# Reading a nanobody interface with Streptomyces adenylate cyclase

The target is adenylate cyclase from Streptomyces, possibly a single domain of it: MVVTDGPLSRPVPVALRYEPGAEPPSVRFVLPAGSWTFPRTVLERGLRFPAHGDEVDVWPCGRVQTVVEFHSPEGTSVVQFDSSALRSFLRRTYAATPVTR

The starting binder is a nanobody, numbered sequentially along its chain: EVQLVESGGGLVQAGGSLRLSCAASGSTSGIRIMGWYRQAPGKQRVVVASITSSGTTVYSNSVKGRFTISRDNAKNTVYLQMNSLKPEDTAVYYCWLLKRSGTNYWGQGTQVTVSS

The two are predicted to dock like this:
């Protein structure tokens, strides 16, 4: 998935992975800057209102975008995603793993 | 624990400008994100602008290019400069922040009305 990076209209390649074996079930975002794994529920809540994980913050912006701020010792990365793409991803994780939430 | 006070709302003609301010007081350490939501009558509340502790700004498509969010860390104050206002911008604007702890705080809101 390719998304813009904040207010700058530069595409950023991002791969989304579902990790059902993690406890709790988690999602993995792979960016050029690194990869971050965090609970699926943080992403799910962040689509509706601001949510916090250990190394990420997720919040909606406008009607159609969701922002994720990724933290590392080297600094932060802020990426805007199409909210519908993130919702579609989440739907697939629930279809693939009936034991959820 | 954190109190947010908005100011700067009011009535303005289309094409005009307003500057909103929001001052945070109380336990203000550890603020991660500050921003502005708006809610028009009969509509869902939406974030229109946000700014992270690193200074990165994020805007909804509906306001990009017209609104500018900024932050004065010394005063724990966030501003929203709203230019080229349209009647569609009429809404109650709420200040908002997220602390490192994960706690969200909201202001009481300030009315912005843009007449045609």
């Amino acid at each position: 998935m390719v998304v813009t990076d904040g207010p700058l209209s530069r595409p950023v390649p991002v791969a989304l992975r579902y990790e059902p074996g993690a406890e709790p079930p988690s999602v993995r975002f792979v960016l050029p800057a690194g990869s971050w794994t965090f609970p699926r529920t943080v992403l799910e809540r962040g689509l509706r209102f601001p949510a916090h994980g250990d190394e990420v913050d997720v919040w909606p912006c406008g009607r159609v975008q969701t922002v994720v701020e990724f933290h590392s010792p080297e600094g932060t990365s802020v990426v805007q995603f199409d909210s519908s793409a993130l919702r579609s991803f989440l739907r697939r994780t629930y279809a693939a793993t009936p034991v959820t939430r | 624990e954190v109190q947010l006070v908005e100011s700067g709302g009011g009535l303005v003609q289309a094409g005009g400008s307003l500057r909103l301010s929001c001052a945070a007081s109380g336990s203000t350490s550890g603020i991660r994100i500050m921003g502005w939501y708006r809610q028009a009558p009969g509509k869902q509340r939406v974030v229109v602008a946000s700014i992270t502790s690193s200074g990165t700004t994020v805007y909804s498509n509906s306001v990009k290019g017209r609104f500018t969010i900024s932050r004065d860390n010394a005063k724990n104050t966030v501003y929203l400069q709203m230019n080229s206002l349209k009647p569609e911008d009429t809404a109650v604007y709420y200040c908002w922040l997220l602390k490192r702890s994960g706690t969200n705080y909201w202001g009481q809101g300030t009315q912005v009305t843009v007449s045609s």

All structures and effects described here come from computation, and none has been measured by experiment.

## Round 1: V to N at position 58

Problem: In the starting design, our template, V58 of CDR2 packs against the target's C61, V67 and Q80. Is the binder predicted to bind better with V to N at position 58?

Solution: No, worse. No reliable bound arrangement emerges. A polar amide is probably a poor substitute for valine against this largely nonpolar patch.

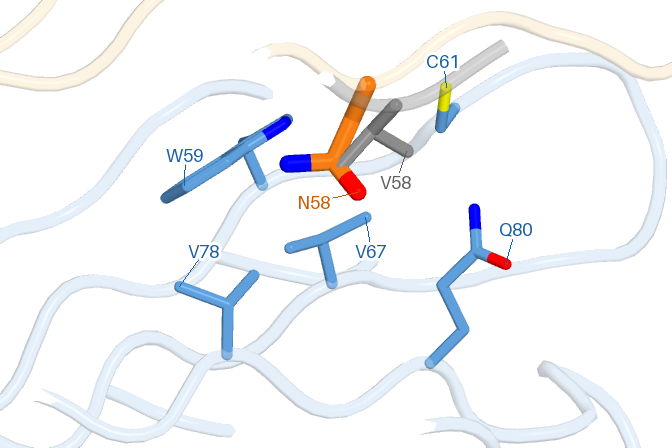
V to N at position 58 near target C61, V67 and Q80, with the old side chain gray, the new one orange and target residues blue. Here and below, any dashes link polar atoms that lie close in one sampled model; the discussion ignores those that don't recur across predictions.

## Round 2: R to F at position 32

Problem: The binder's R32, in CDR1, forms a salt bridge with target D57, and both hydrogen-bonds to and packs against target H71. Does R to F at position 32 weaken predicted binding?

Solution: Yes, it is weaker, and the variant cannot be placed with confidence. Phenylalanine has neither a charge nor a side-chain hydrogen-bond donor, which likely explains the loss.

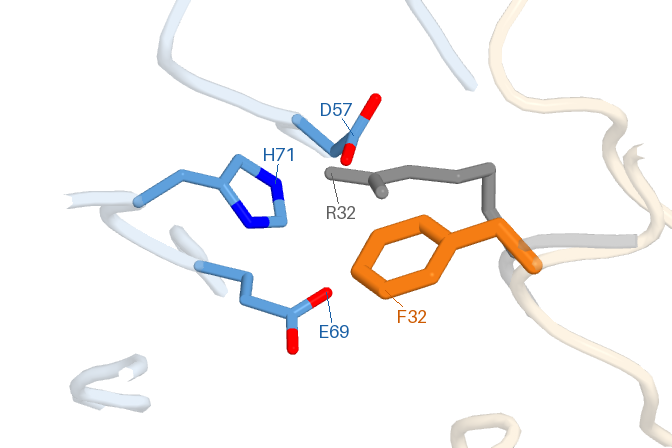
R to F at position 32, laid onto the template's pose, near target D57, E69 and H71.

## Round 3: S to G at position 101

Problem: The binder's S101, in CDR3, only grazes target H52. If we introduce S to G at position 101, should we expect an improvement?

Solution: Yes, an improvement is expected, and this becomes the template. Glycine grazes H52 just as serine does, so the contacts do not explain the gain. Its backbone freedom may help the loop settle.

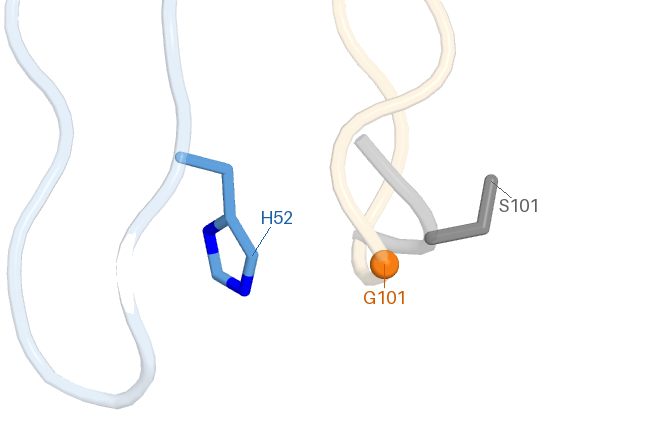
S to G at position 101 beside target H52.

## Round 4: G to W at position 102

Problem: Next along CDR3, G102 also makes only glancing contact with target H52. What is G to W at position 102 likely to do to binding?

Solution: Likely diminish it greatly. The complex has no dependable pose. The bulky ring may not fit, or the loop may need a backbone shape that glycine adopts easily.

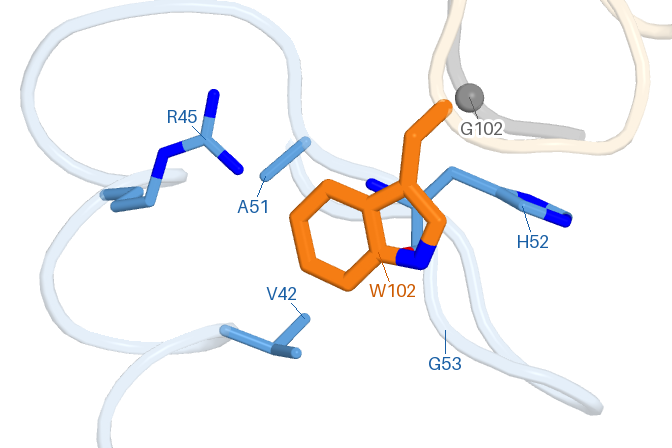
G to W at position 102 near target A51, H52 and G53.

## Round 5: Y to L at position 59

Problem: The binder's Y59, in CDR2, lightly brushes the target's C61, Q65 and Q80. Is predicted binding better with Y to L at position 59?

Solution: Yes, better, and the change joins the template. Leucine still brushes C61 and Q65 but no longer Q80. Such faint contacts leave the reason for the gain unclear.

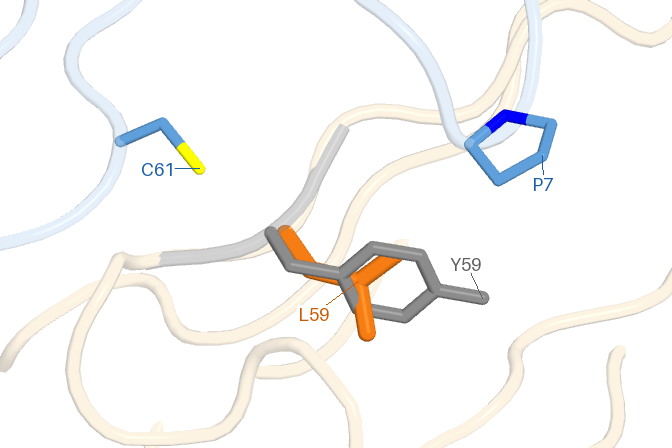
Y to L at position 59 near target P7 and C61.

## Round 6: V to P at position 58

Problem: The template's V58 still rests on target C61, V67 and Q80. Does V to P at position 58 make for a weaker binder in the model?

Solution: Yes, weaker, so valine stays. Proline keeps only the packing on V67. Elsewhere, binder V46 gains packing on target R63 and binder S54 a hydrogen bond to target E69, without making up the loss. Since asparagine also falls short, the patch seems to need valine's shape as well as its nonpolar character.

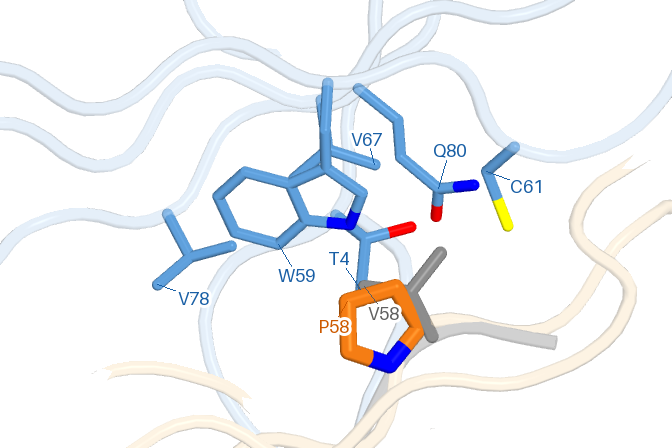
V to P at position 58 near target C61, V67 and Q80.

## Round 7: S to D at position 50

Problem: The binder's S50, in CDR2, hydrogen-bonds to target W59 and packs against it. With S to D at position 50, should we expect the binder to improve?

Solution: No, expect a steep decline. No trustworthy pose is found. A small neutral hydroxyl suits close quarters with tryptophan, whereas a larger, charged carboxylate is probably costly to bury there.

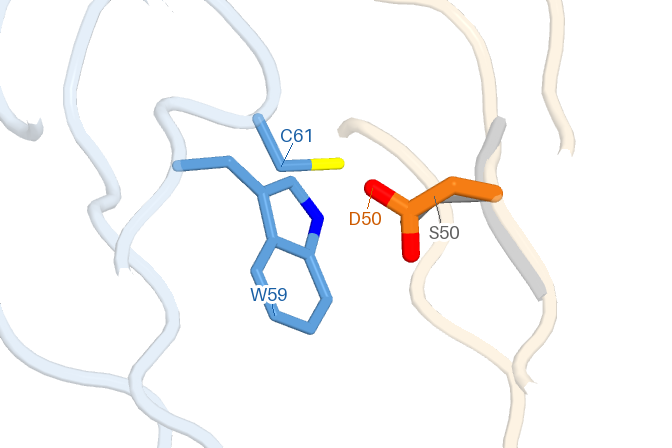
S to D at position 50, laid onto the template's pose, near target W59 and C61.

## Round 8: L to P at position 98

Problem: In CDR3, the binder's L98 lies against target D57. How is L to P at position 98 likely to affect binding?

Solution: It is likely to diminish it sharply, and the binder's placement becomes uncertain. Proline lacks leucine's reach and constrains the backbone, so it may spoil both the local fit and the shape of CDR3.

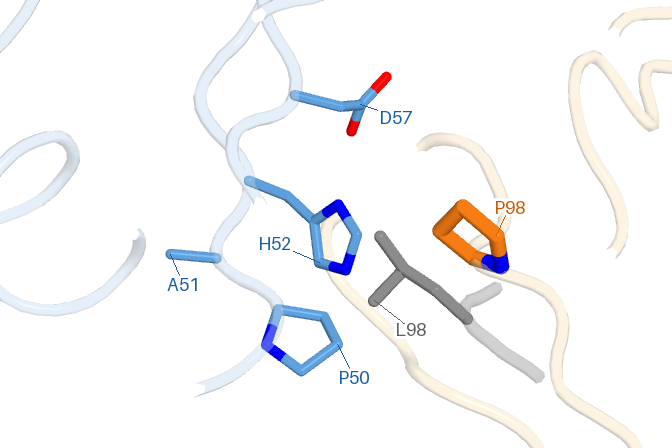
L to P at position 98 near target P50, A51, H52 and D57.

## Round 9: I to M at position 33

Problem: The binder's I33, in CDR1, packs against target D57 and W59. Is the binder predicted to hold the target better with I to M at position 33?

Solution: No, far worse, with no convincing bound structure. Both side chains are hydrophobic, so shape is the likely issue: methionine is long and flexible where isoleucine is compact and branched.

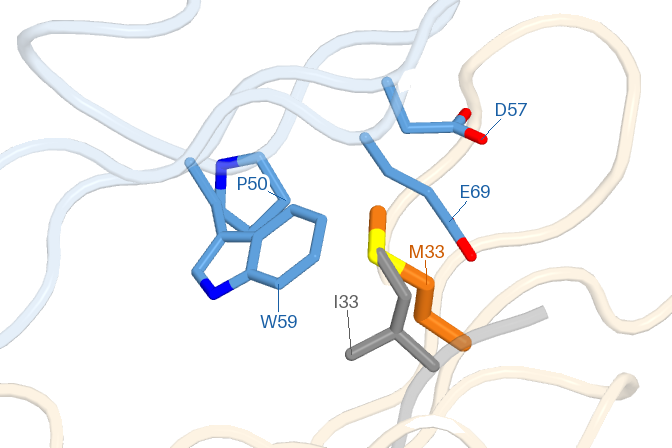
I to M at position 33 near target P50, D57, W59 and E69.

## Round 10: W to F at position 96

Problem: At the base of CDR3, the binder's W96 packs against target P50 and W59. Does W to F at position 96 weaken the modelled binding?

Solution: No, it strengthens it, and we carry the change forward. Phenylalanine keeps P50 and gives up W59. Binder L98 now also packs on P50, while in the framework Q44 gains a backbone hydrogen bond to target R63 and V46 packs against that same residue. The smaller ring may let the surrounding surfaces sit closer.

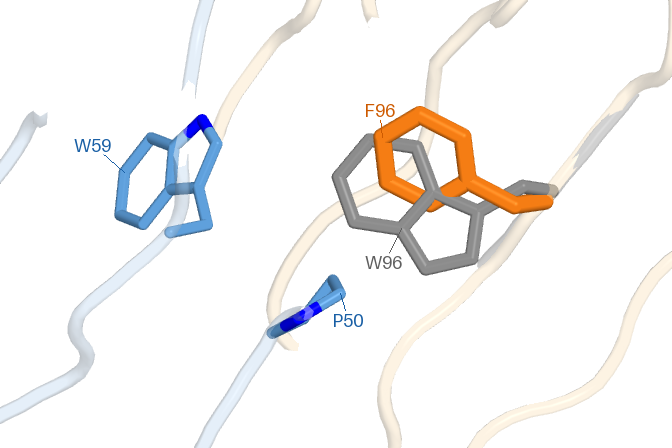
W to F at position 96 near target P50 and W59.

## Round 11: K to L at position 99

Problem: The binder's K99, in CDR3, has no lasting contact with the target. If we introduce K to L at position 99, should we expect better binding?

Solution: No, expect no meaningful change, and the template keeps lysine. The new leucine skims target H52, and binder L98 gains packing on H52. Position 99 seems too peripheral for this swap to matter.

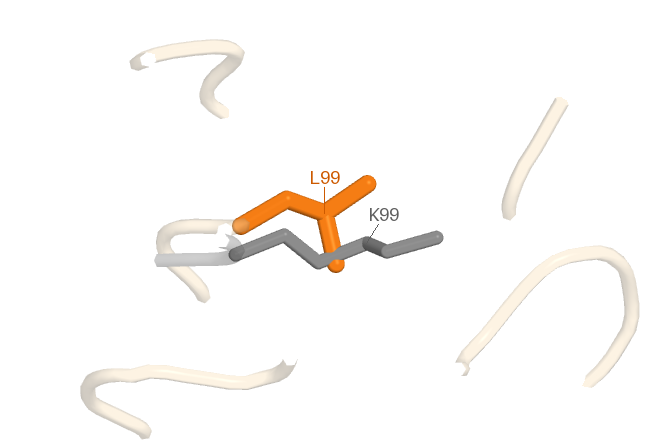
K to L at position 99, with no target residue close enough to be drawn.

## Round 12: R to T at position 32

Problem: The template's R32 retains its salt bridge to target D57 and its hydrogen bond and packing with target H71. What is R to T at position 32 likely to do?

Solution: Likely diminish binding greatly. Threonine scarcely reaches D57 and loses H71, and binder Q44 and V46 lose their contacts with target R63. A short, neutral side chain apparently cannot stand in for arginine, even a polar one.

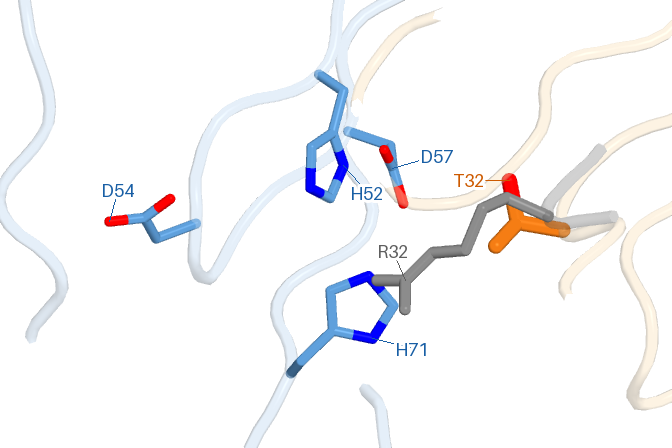
R to T at position 32 near target H52, D57 and H71.

## Round 13: R to H at position 32

Problem: Starting again from the binder's R32, which links target D57 and H71, is predicted binding better with R to H at position 32?

Solution: No, much worse. Histidine hydrogen-bonds to D57, but the salt bridge and the H71 contacts are gone, as is the backbone bond from binder Q44 to target R63. Being shorter and mostly uncharged, histidine seems to do only part of arginine's job.

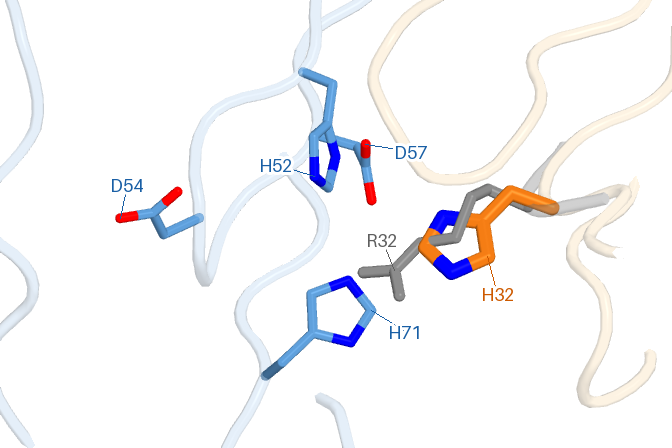
R to H at position 32 near target H52, D57 and H71.

## Round 14: T to L at position 52

Problem: The binder's T52, in CDR2, sits against target W59 and E69. Does T to L at position 52 make this a weaker binder in the model?

Solution: Yes, far weaker. Leucine touches the same residues, but other contacts disappear: binder Q44 with target R63, binder T56 with target V78, and binder L98 with target D57. The extra bulk may wedge the surfaces apart, and leucine offers no hydroxyl to the acidic E69.

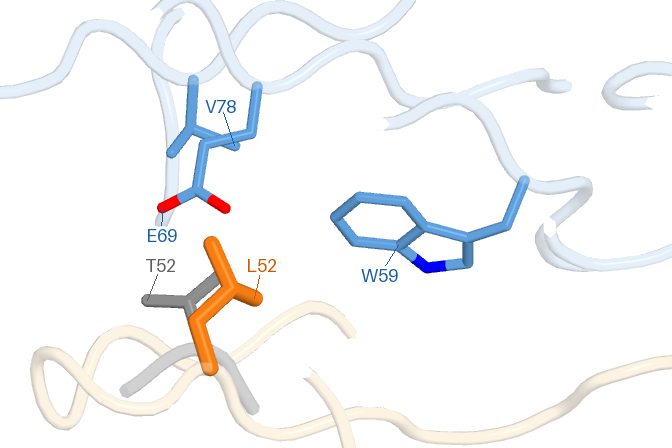
T to L at position 52 near target W59, E69 and V78.

## Round 15: L to F at position 98

Problem: The template's L98 now packs against both P50 and D57 of the target. Should we expect an improvement from L to F at position 98?

Solution: No, expect a large decline. Phenylalanine packs on target P50, A51 and H52 and leaves D57, so touching more residues is no guarantee of a gain. Taken with the proline result, this suggests that leucine's size and shape suit the site.

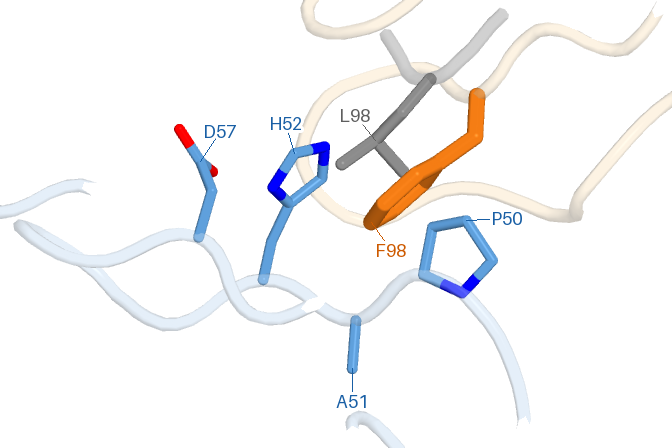
L to F at position 98 near target P50, A51, H52 and D57.

## Round 16: T to N at position 56

Problem: The binder's T56, in CDR2, packs against target V78. What effect is T to N at position 56 likely to have on binding?

Solution: It is likely to enhance it, and this variant becomes the template. Asparagine keeps V78 and adds hydrogen bonds to target E69 and T76, while binder T52 also bonds to E69. Binder R32 stops packing on target H71, and binder I33 on target D57. The new polar network probably outweighs those losses, since an amide can both donate and accept hydrogen bonds.

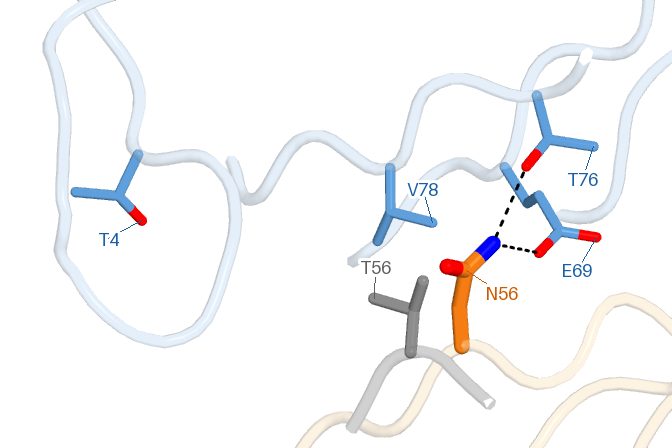
T to N at position 56 near target E69, T76 and V78.

## Round 17: I to V at position 33

Problem: In this template, I33 packs against target W59 alone. Is the binder predicted to bind better with I to V at position 33?

Solution: No, worse. Valine still packs on W59, so the contacts show no clear cause, though being a carbon smaller it may fill the space less well. With methionine also unfavorable, the fit seems specific to isoleucine.

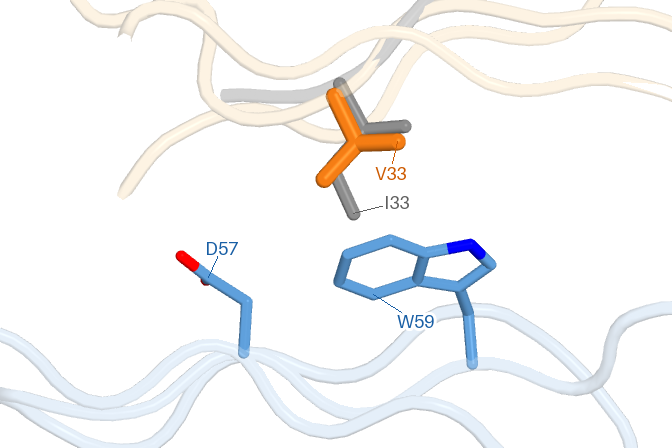
I to V at position 33 near target D57 and W59.

## Round 18: R to Y at position 32

Problem: The binder's R32 now packs on target H52, alongside its salt bridge to D57 and hydrogen bond to H71. Does R to Y at position 32 weaken predicted binding?

Solution: Yes, greatly, and no pose can be assigned with confidence. Tyrosine is long and can hydrogen-bond, but like the other replacements it lacks a dependable positive charge, probably the key to pairing with D57.

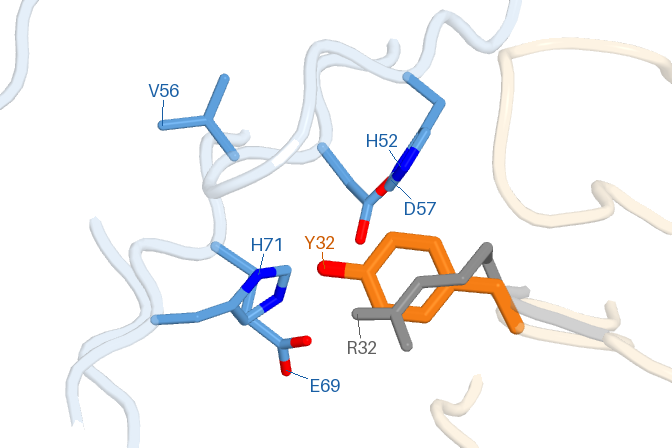
R to Y at position 32, laid onto the template's pose, near target H52, D57 and H71.

## Round 19: S to T at position 54

Problem: The binder's S54, in CDR2, is in marginal contact with target E69 and T76. If we introduce S to T at position 54, should we expect the binder to improve?

Solution: No, expect a decline, so serine stays. Threonine makes the same marginal contacts, and binder R32 regains packing on target H71, but binder N56 loses its hydrogen bonds to E69 and T76. The added methyl group may disturb the neighboring polar network.

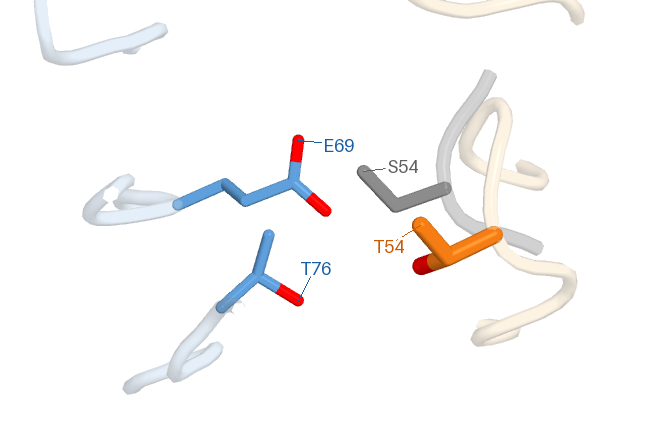
S to T at position 54 near target E69 and T76.

## The resulting design

The best design is the template from round 16. It carries T to N at position 56, Y to L at position 59, W to F at position 96 and S to G at position 101. It is predicted to bind far better than the starting design, with a confidently modelled interface.

Its sequence is: EVQLVESGGGLVQAGGSLRLSCAASGSTSGIRIMGWYRQAPGKQRVVVASITSSGNTVLSNSVKGRFTISRDNAKNTVYLQMNSLKPEDTAVYYCFLLKRGGTNYWGQGTQVTVSS

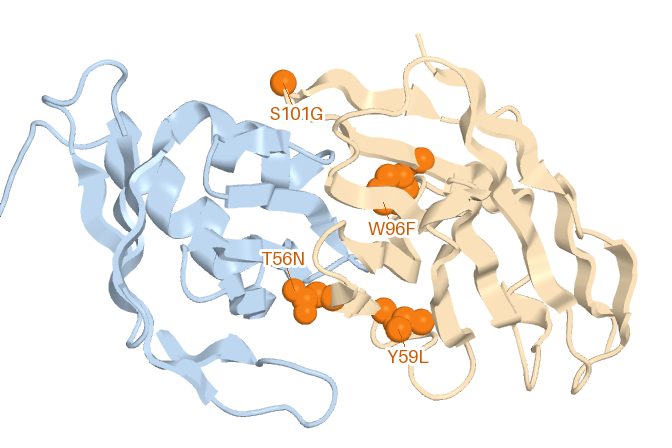
The whole final complex, with the target pale blue, the binder pale orange and the side chains that differ from the start as orange spheres.

## What this target wants from a binder

The predictions favor a binder that covers the target's strands around W59 with closely fitted side chains: isoleucine at 33, and small hydroxyl-bearing residues at 50 and 52. They favor valine at 58 against target C61, V67 and Q80, and phenylalanine at 96 with leucine at 98 against target P50.

For the target's acidic residues, they favor matching polar partners. Binder R32 pairs with D57 and bonds to H71, and outperforms every replacement tried. Binder N56 and T52 bond to E69, with N56 also reaching T76.

The binder's framework contributes as well, with Q44, V46, V47 and S60 meeting the target from P60 to R63, partly through backbone hydrogen bonds. In CDR3, R100 packs on target H52 and N104 bonds to the backbone of target P50. None of these positions is varied, so their preferences remain untested. At the margins, leucine at 59 and glycine at 101 are favored for reasons the contacts do not reveal.

The predictions argue against removing the charge at binder position 32, adding one at 50, placing proline at 58 or 98, putting asparagine at 58, or reshaping the side chain at 33. They also disfavor extra bulk at 52, 54, 98 and 102, even where the residue being replaced hardly meets the target.